# Reading the interface of a minibinder against an ArsR family regulator

The target is an ArsR family transcriptional regulator from an unclassified Fibrobacter.

Target sequence: MVEKEMEFEGSDCSTIHEEVVNAIRPMLPEDESLMDLADTFKIFSDFTRVKILCALMRAEEHMVDHKDHGYECRPEMCVSDISVLLNMTKSSISHQLRILKQSNLVKYRKEGSVVYYSLADEHVKTIFNQGMAHVLE

Starting binder sequence: NEAEIYEIVAIMIRRIRRKIGNLQASVAERGEDDPFERDDLMFASKLIKEEVREALALTDDPELRAQLNELWALLDEVDRELQ

Modelled complex:
């Protein structure tokens, strides 16, 4: 008795669900936008850069919590303070901050010779917090 | 396959052109005598050059490579202006 062929393993659909595929196709963003999104996640996927973003988020939370004490606080950190907080060299921190800035995840301002960094916008905070929520579940 | 790679590199070229345009605008609007801003703009150029190199590594297509070489030359001009 010779077995002519093995049954196709059905881990794949045995039939393309054309109605679903055709409904979804026009809902997909342009490839350029998806490539931009993928590049953004690559920047998030570095341990040092995540620590820097977390430091800036906590600085923002700290400054908001102290806002009612009758003085102006800015939700930002200078390179030296980040270096001390994370126990890393200023040159390493500065390099990572330039990468983050070029990816529009942080922004800076100068006050004399001191450069202060902060989160670029609320979307960066939302992405970070949602990622943390997912990991901690 | 070659058709998928061609499309990917074509998208990369459009994105690199956009980034170069943004960089050129930033260079034109820069303040005088700010070494930090100069270094930041030089770093941006360096990162875009790395993207050009990455795209060149993906394709042997002469039309795409000619466009990528043109983009590299634009970045060289930016670098010279910043010196």
């Amino acid at each position: 008795m010779v077995e002519k062929e093995m049954e196709f393993e059905g881990s794949d659909c045995s039939t393309i669900h054309e109605e679903v595929v055709n409904a979804i196709r026009p809902m997909l963003p342009e490839d350029e936008s998806l490539m931009d999104l993928a590049d953004t996640f690559k920047i998030f996927s570095d341990f040092t850069r995540v620590k820097i973003l977390c430091a800036l988020m906590r600085a923002e939370e700290h400054m908001v919590d102290h806002k009612d004490h009758g003085y102006e606080c800015r939700p930002e950190m200078c390179v030296s303070d980040i270096s001390v907080l994370l126990n890393m060299t200023k040159s390493s921190i500065s390099h990572q901050l330039r990468i983050l800035k070029q990816s529009n995840l942080v922004k800076y301002r100068k006050e004399g010779s001191v450069v202060y960094y902060s989160l670029a916008d609320e979307h960066v905070k939302t992405i970070f917090n949602q990622g943390m929520a997912h990991v901690l579940e | 396959n070659e058709a998928e790679i061609y499309e990917i590199v074509a998208i990369m070229i459009r994105r690199i052109r956009r980034k170069i345009g943004n960089l050129q605008a930033s260079v034109a609007e820069r303040g005088e005598d700010d070494p930090f801003e100069r270094d930041d703009l030089m770093f941006a150029s360096k990162l875009i050059k790395e993207e050009v190199r990455e795209a060149l590594a993906l394709t042997d297509d002469p039309e795409l490579r000619a466009q990528l070489n043109e983009l590299w030359a634009l970045l060289d001009e930016v670098d010279r202006e910043l010196q």

Every structure and binding outcome described here is a computational prediction, not a measurement.

## The binder's second helix and its neighbours

What happens when the binder has lysine in place of Glu7 and arginine in place of Phe36? Predicted affinity falls sharply, and the variant cannot be placed reliably on the target. In the starting design, Glu7 on the first helix sits near the like-charged target Asp31, while Phe36 on the second rests against target Arg98, Tyr108, Lys110 and Val115. Bringing arginine into that positively charged patch is the likelier problem, though the mutations are not separated.

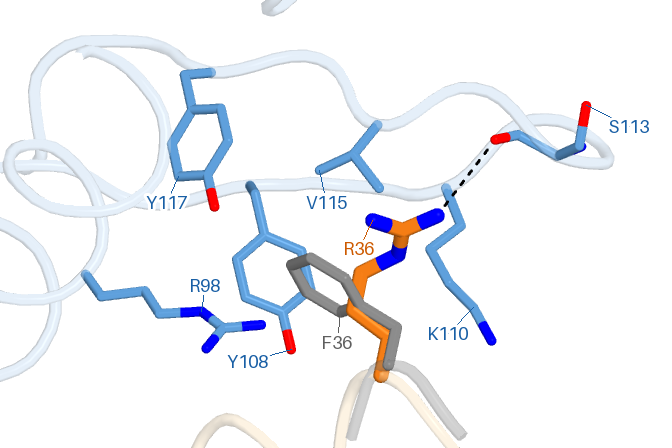
Arginine in place of binder Phe36, with the old side chain gray, the new one orange and target residues, including Arg98, Tyr108, Lys110 and Val115, blue. These views use one predicted model apiece and draw its polar contacts as dashes; some don't hold up in repeat predictions, and the text doesn't count them.

What about the opposite charge, with aspartate in place of Phe36 alone? This is predicted to be strongly deleterious, leaving no dependable binding arrangement. Although aspartate could in principle pair with target Arg98 or Lys110, the patch seems to need a broad, nonpolar ring against the carbon-rich parts of its side chains.

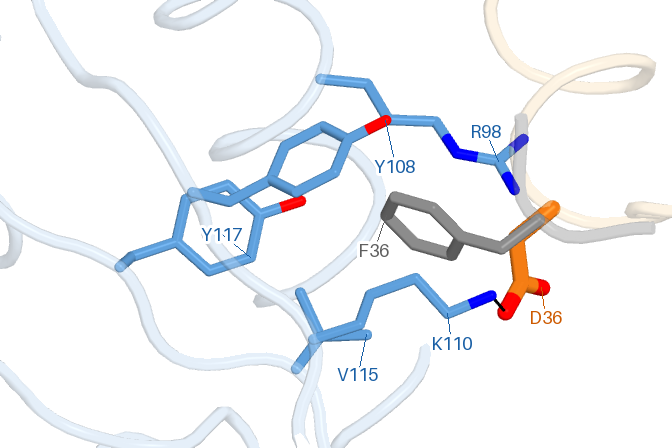
Aspartate in place of binder Phe36, beside target Arg98, Tyr108, Lys110 and Val115.

How does glycine in place of Ala44, further along the second helix, fare? It is predicted to improve binding, and this variant replaces the starting design as the parent sequence. Alanine lies against target Gln102, which glycine only grazes. Glycine usually costs a helix some stability, but removing the methyl group may let neighbouring residues settle more comfortably against the target.

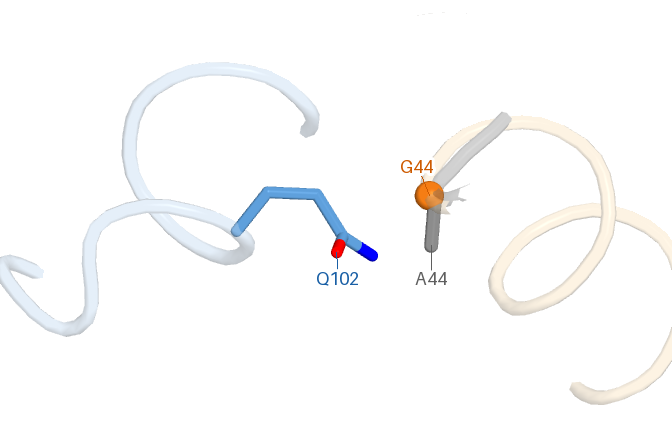
Glycine in place of binder Ala44, next to target Gln102.

What follows from valine in place of Ile8, tyrosine in place of Phe36, aspartate in place of Glu37 and glutamine in place of Phe43? Together they are predicted to destabilize the complex severely, and no reliable placement emerges. In the parent sequence, Ile8 and Glu37 only brush target Met35 and Tyr108, respectively. Phe36 is much more involved, as is Phe43, which lies across target His95, Arg98, Ile99 and Gln102. Added polarity at these aromatic positions is a plausible cause.

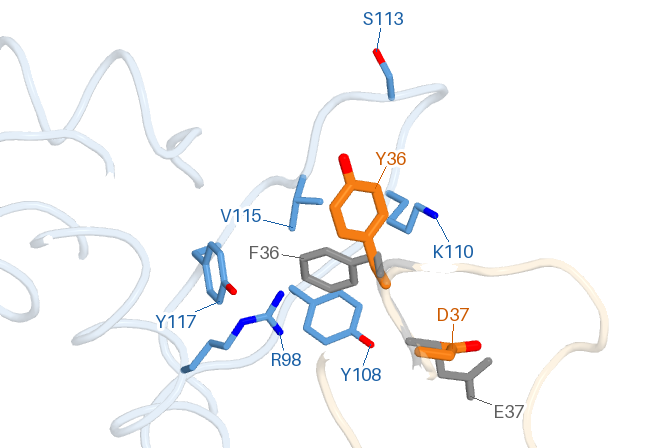
Tyrosine in place of binder Phe36 and aspartate in place of Glu37, laid onto the earlier design's pose near target Arg98, Tyr108 and Lys110.

## Around the target's acidic helix

What does isoleucine in place of Arg15, on the binder's first helix, do? The mutation is predicted to be neutral and is not kept. Arginine forms salt bridges with target Asp36 and Asp39 while leaning on Glu32 and Met35. Isoleucine gives up the bridges but retains the other contacts, suggesting that a nonpolar side chain serves about as well here as a charged one.

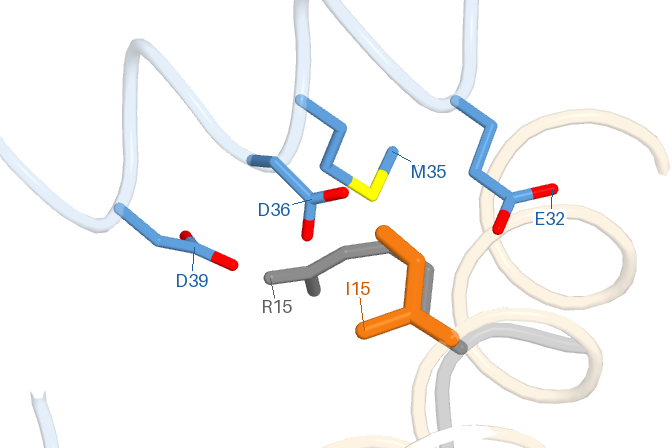
Isoleucine in place of binder Arg15, facing target Glu32, Met35, Asp36 and Asp39.

And if isoleucine in place of Arg15 comes with threonine in place of Ile11, aspartate in place of Gly31 and arginine in place of Glu51? Predicted affinity rises greatly, and all four mutations enter the parent sequence. Binder Glu51 sits close to the like charge of target Asp39, whereas Arg51 makes a salt bridge with it, despite being near target Lys42.

On the first helix, Thr11 touches target Asp31 and Met35 but drops the contact with Glu32, and Ile15 meets target Glu32, Met35 and Asp36. Binder Glu7 is no longer close to target Asp31, and the binder's new loop aspartate makes no lasting contact. Turning repulsion into attraction at position 51 is an appealing explanation, but no variant tests it alone.

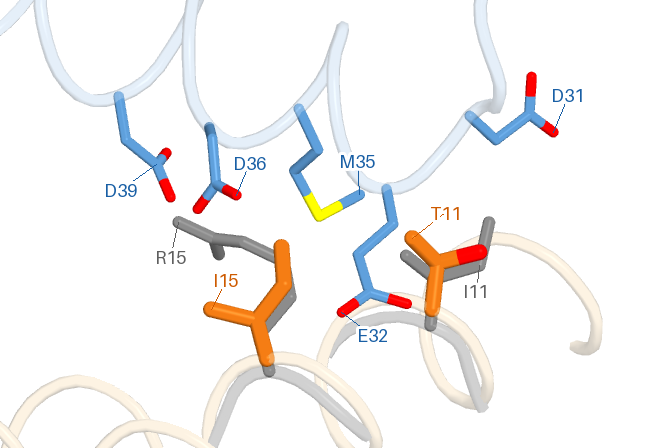
Isoleucine in place of binder Arg15 and threonine in place of Ile11, with target Asp31, Glu32, Met35, Asp36 and Asp39.

## Along the second helix and nearby positions

How does the binder respond to lysine in place of Met12 and aspartate in place of Phe36? The pair is predicted to impair binding severely, with no trustworthy model of the complex. In the parent sequence, Met12 rests on target Met35. Since aspartate at position 36 is very damaging by itself in the starting design, this result says little about the lysine.

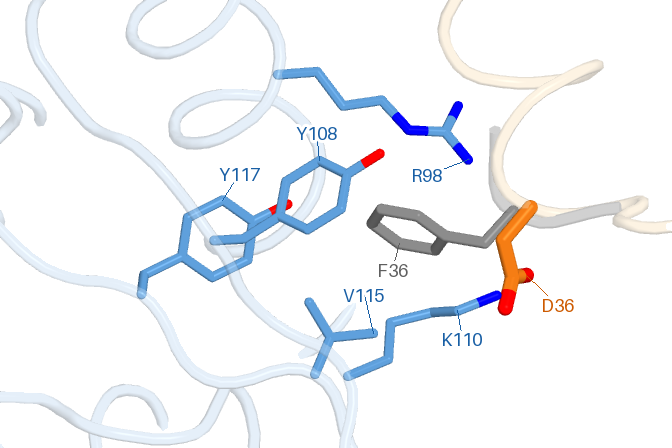
Aspartate in place of binder Phe36, among target Arg98, Tyr108, Lys110, Val115 and Tyr117.

What is the effect of leucine in place of Ile48? Predicted affinity holds about level, and the parent sequence keeps isoleucine. Neither side chain makes a persistent contact with the target, and exchanging hydrophobic residues of equal size probably disturbs the second helix little.

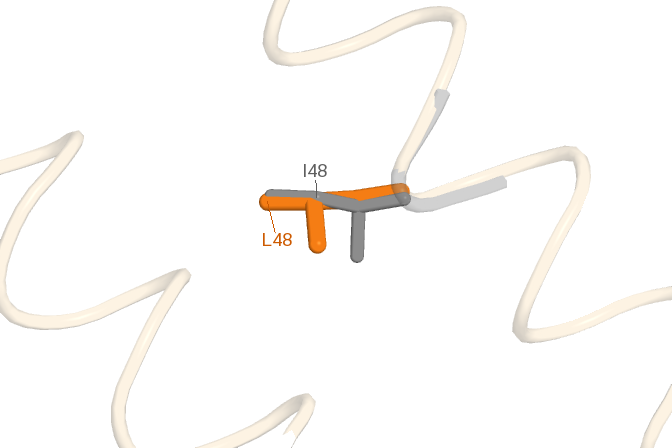
Leucine in place of binder Ile48, with no target residue close enough to draw.

What comes of glutamate in place of Asp34 together with leucine in place of Phe43? They are predicted to diminish binding greatly, and the binder's position becomes uncertain. Asp34, in the loop before the second helix, lies against target Lys110 and forms a salt bridge with it, while Phe43 covers target His95, Arg98 and Ile99. The mutations preserve charge and hydrophobicity, respectively, so altered reach or shape may be responsible.

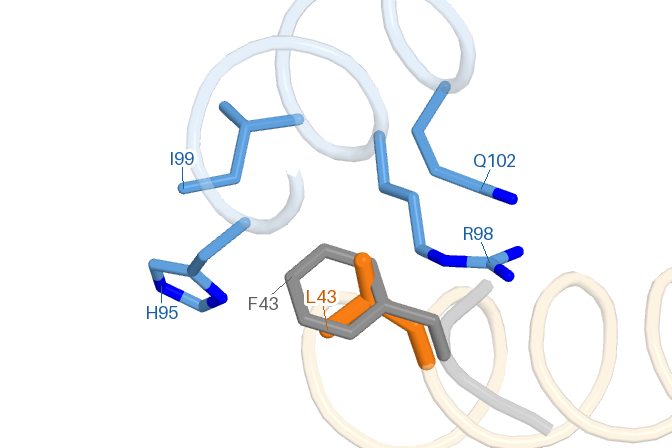
Leucine in place of binder Phe43, near target His95, Arg98, Ile99 and Gln102.

What does leucine in place of Phe43 do on its own? It is predicted to be strongly deleterious. Leucine touches target Arg98 and Gln102 but misses His95 and Ile99, which suggests that this surface needs the reach and flat face of the phenyl ring. The mutation could account for the preceding result, leaving the effect of glutamate at position 34 unresolved.

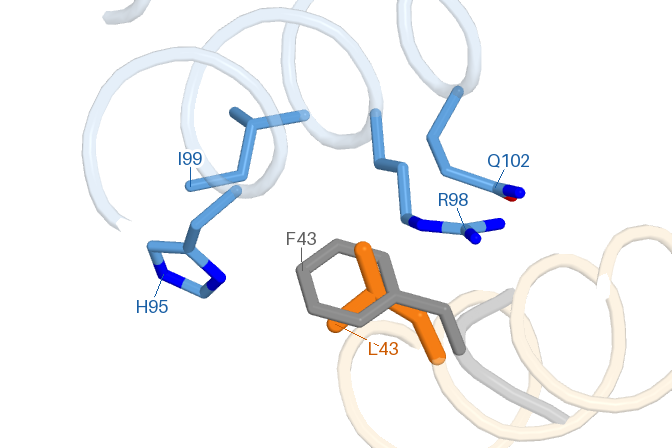
Leucine in place of binder Phe43, opposite target His95, Arg98, Ile99 and Gln102.

How about glutamate in place of the binder's Asp39? This is predicted to be neutral and is not carried forward. Aspartate only skims target Arg98, while the longer glutamate reaches it to form a salt bridge. That arginine already pairs with binder Asp40, so a further acidic partner may add too little to repay the cost of shedding water.

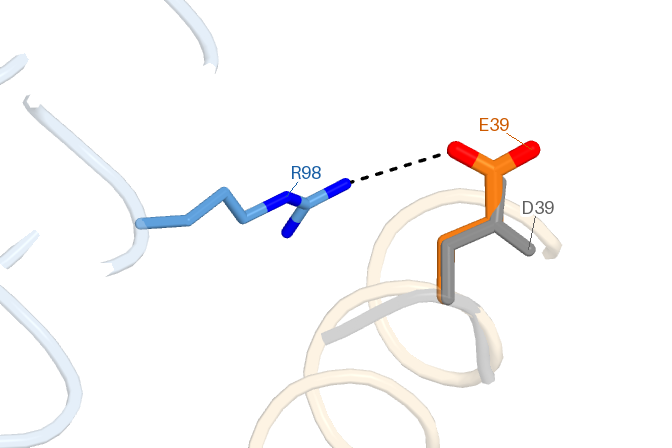
Glutamate in place of binder Asp39, alongside target Arg98.

## The rim and centre of both helices

What happens with arginine in place of Glu7 and aspartate in place of Pro35? The pair is predicted to boost binding, and both mutations join the parent sequence. Neither position holds a steady contact with the target before or after, so contacts do not explain the gain. Arg7 might suit the target's acidic surface from a distance, and aspartate often suits the start of a helix, where position 35 lies, but both ideas are conjecture.

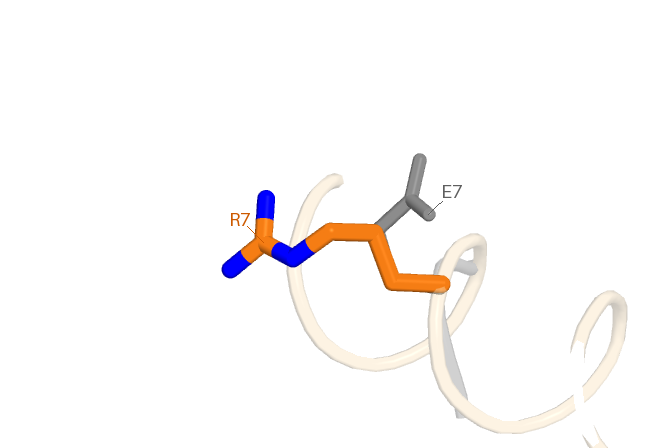
Arginine in place of binder Glu7, with no target residue near enough to be shown.

Where do serine in place of Arg14 and leucine in place of Phe43 lead? Predicted affinity falls. On the first helix, a salt bridge to target Glu32 becomes a hydrogen bond. Leu43 again misses target His95 and Ile99, although binder Phe36 gains a backbone hydrogen bond to target Arg98. The leucine is sufficient to cause a loss in an earlier parent sequence, so the serine is not necessarily harmful.

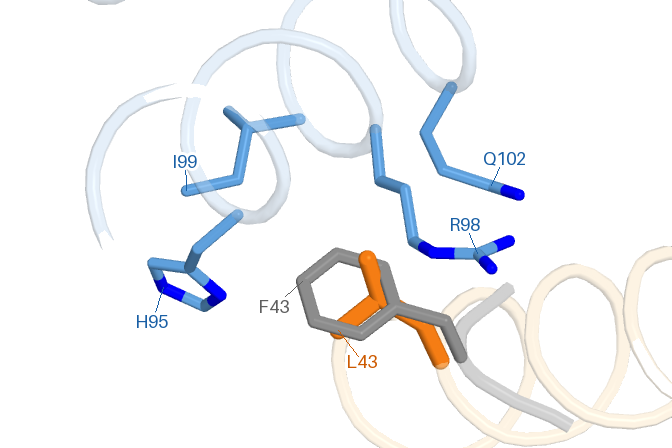
Leucine in place of binder Phe43, shown with target His95, Arg98, Ile99 and Gln102.

What is the combined effect of valine in place of Thr11, lysine in place of Met12, alanine in place of Gly44 and lysine in place of Arg51? The set is predicted to be neutral, so the parent sequence stands. Val11 touches target Asp31, Glu32 and Met35, as Thr11 does in the current parent sequence. Lys12 still rests on target Met35, presumably through its carbon chain, and Lys51 keeps the salt bridge to target Asp39 without approaching Lys42.

Binder Ala44 and Phe43 gain contact with target Gln102, while binder Asp40 loses its backbone hydrogen bond to that residue and binder Ile15 loses touch with target Asp36. Small gains and losses may cancel.

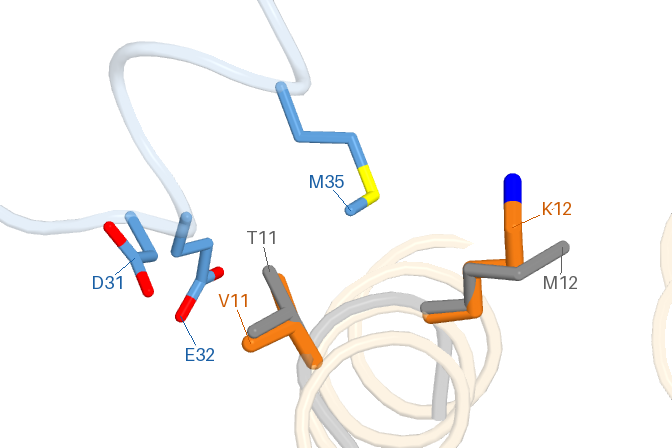
Valine in place of binder Thr11 and lysine in place of Met12, facing target Asp31, Glu32 and Met35.

How does the first helix take leucine in place of Ile8 and aspartate in place of Arg18? This variant is predicted to destabilize the complex greatly. Position 8 makes only glancing contact with target Met35 either way. Arg18, however, forms salt bridges with target Glu32 and Asp36, and aspartate keeps no stable contact. Losing those bridges while presenting a negative charge to an acidic surface is the probable cause.

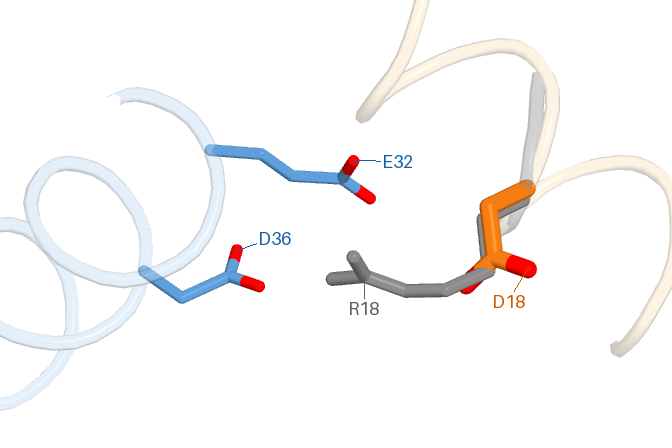
Aspartate in place of binder Arg18, opposite target Glu32 and Asp36.

What results from arginine in place of Ile15 with aspartate in place of Phe36? Predicted affinity drops steeply, and no convincing arrangement is found. Ile15 contacts target Glu32, Met35 and Asp36, but arginine serves about equally well there in an earlier comparison. Removal of the Phe36 ring from the target's strands is therefore the more likely explanation.

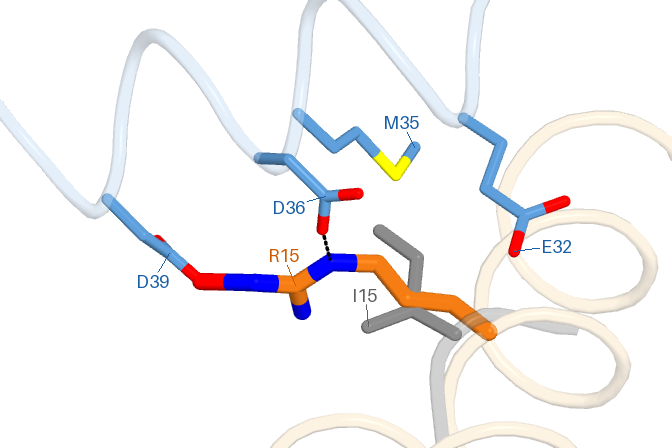
Arginine in place of binder Ile15, near target Glu32, Met35, Asp36 and Asp39.

What do tyrosine in place of Ile15 and tryptophan in place of Asp40 bring? They are predicted to impair binding severely, and the complex cannot be modelled with confidence. Binder Asp40 forms salt bridges with target Arg98 and Lys101 and hydrogen bonds with target Gln102. Tryptophan lacks the charge and may crowd this site, while tyrosine may fit poorly beside target Met35. Their separate effects are unknown.

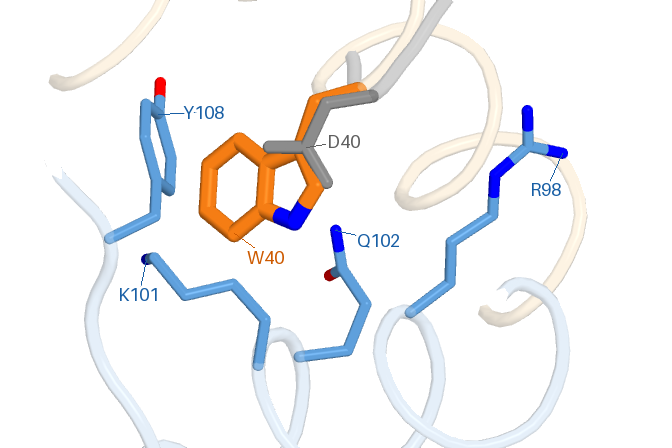
Tryptophan in place of binder Asp40, among target Arg98, Lys101, Gln102 and Tyr108.

How do valine in place of Met12 and valine in place of Glu37 fare? The combination is predicted to diminish binding. Position 12 still meets target Met35, and position 37 still just reaches target Tyr108. Elsewhere, binder Ile15 loses contact with target Asp36, and binder Arg51 is no longer near target Lys42. These shifts offer no clear explanation, though valine's low preference for helices may contribute.

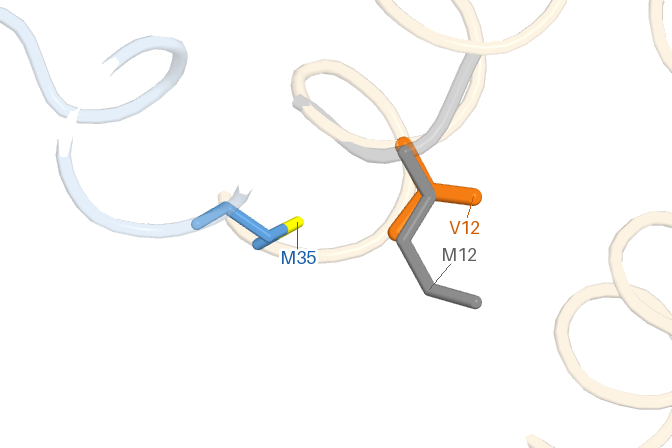
Valine in place of binder Met12, next to target Met35.

What happens with asparagine in place of Phe36, aspartate in place of Glu37, threonine in place of Asp40 and tyrosine in place of Phe43? The set is predicted to be strongly deleterious, with no reliable placement of the binder. Both phenylalanine sites become more polar, and the charge that pairs with target Arg98 and Lys101 disappears. Any of these could matter more than the change at the peripheral Glu37, but none is isolated.

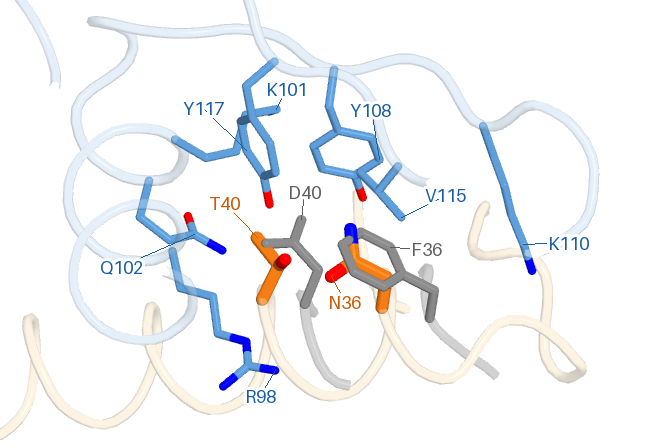
Threonine in place of binder Asp40 and asparagine in place of Phe36, with target residues including Arg98, Lys101, Gln102 and Tyr108.

## The interface as a whole

The best design in the series has Arg7, Thr11, Ile15, Asp31, Asp35, Gly44 and Arg51 as its differences from the starting binder, and its predicted binding is far better.

Its sequence: NEAEIYRIVATMIRIIRRKIGNLQASVAERDEDDDFERDDLMFGSKLIKERVREALALTDDPELRAQLNELWALLDEVDRELQ

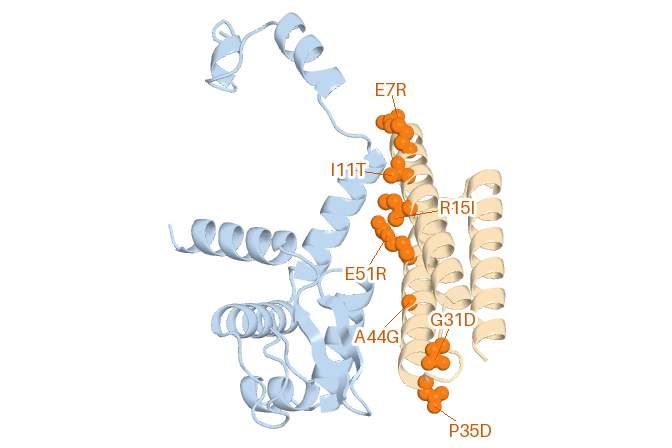
The whole final complex, with the target pale blue, the binder pale orange and side chains that differ from the start as orange spheres.

On the binder's second helix, the predictions favor phenylalanine at position 36, against target Arg98, Tyr108, Lys110 and Val115, and at position 43, against target His95, Arg98 and Ile99. Single mutations support both choices, as well as glycine at position 44. Combined mutations suggest keeping a small acidic side chain at position 40 for target Arg98, Lys101 and Gln102. Binder Asp34 and Leu47 complete this face, meeting target Lys110 and Gln102, respectively.

Opposite the target's acidic helix, the predictions favor positive charge at binder position 18, facing Glu32 and Asp36, and at position 51, facing Asp39, though this evidence also comes from combined mutations. Binder Arg14 adds a salt bridge to target Glu32. Binder positions 11, 12 and 15 appear more tolerant, accepting several side chains that keep contact with target Met35.

The changes to avoid, by these predictions, are charged or polar replacements for the binder's interface phenylalanines, leucine at position 43, and probably an acid at position 18 or a bulky, uncharged residue at position 40. An extra salt bridge does not by itself guarantee a rise in predicted affinity.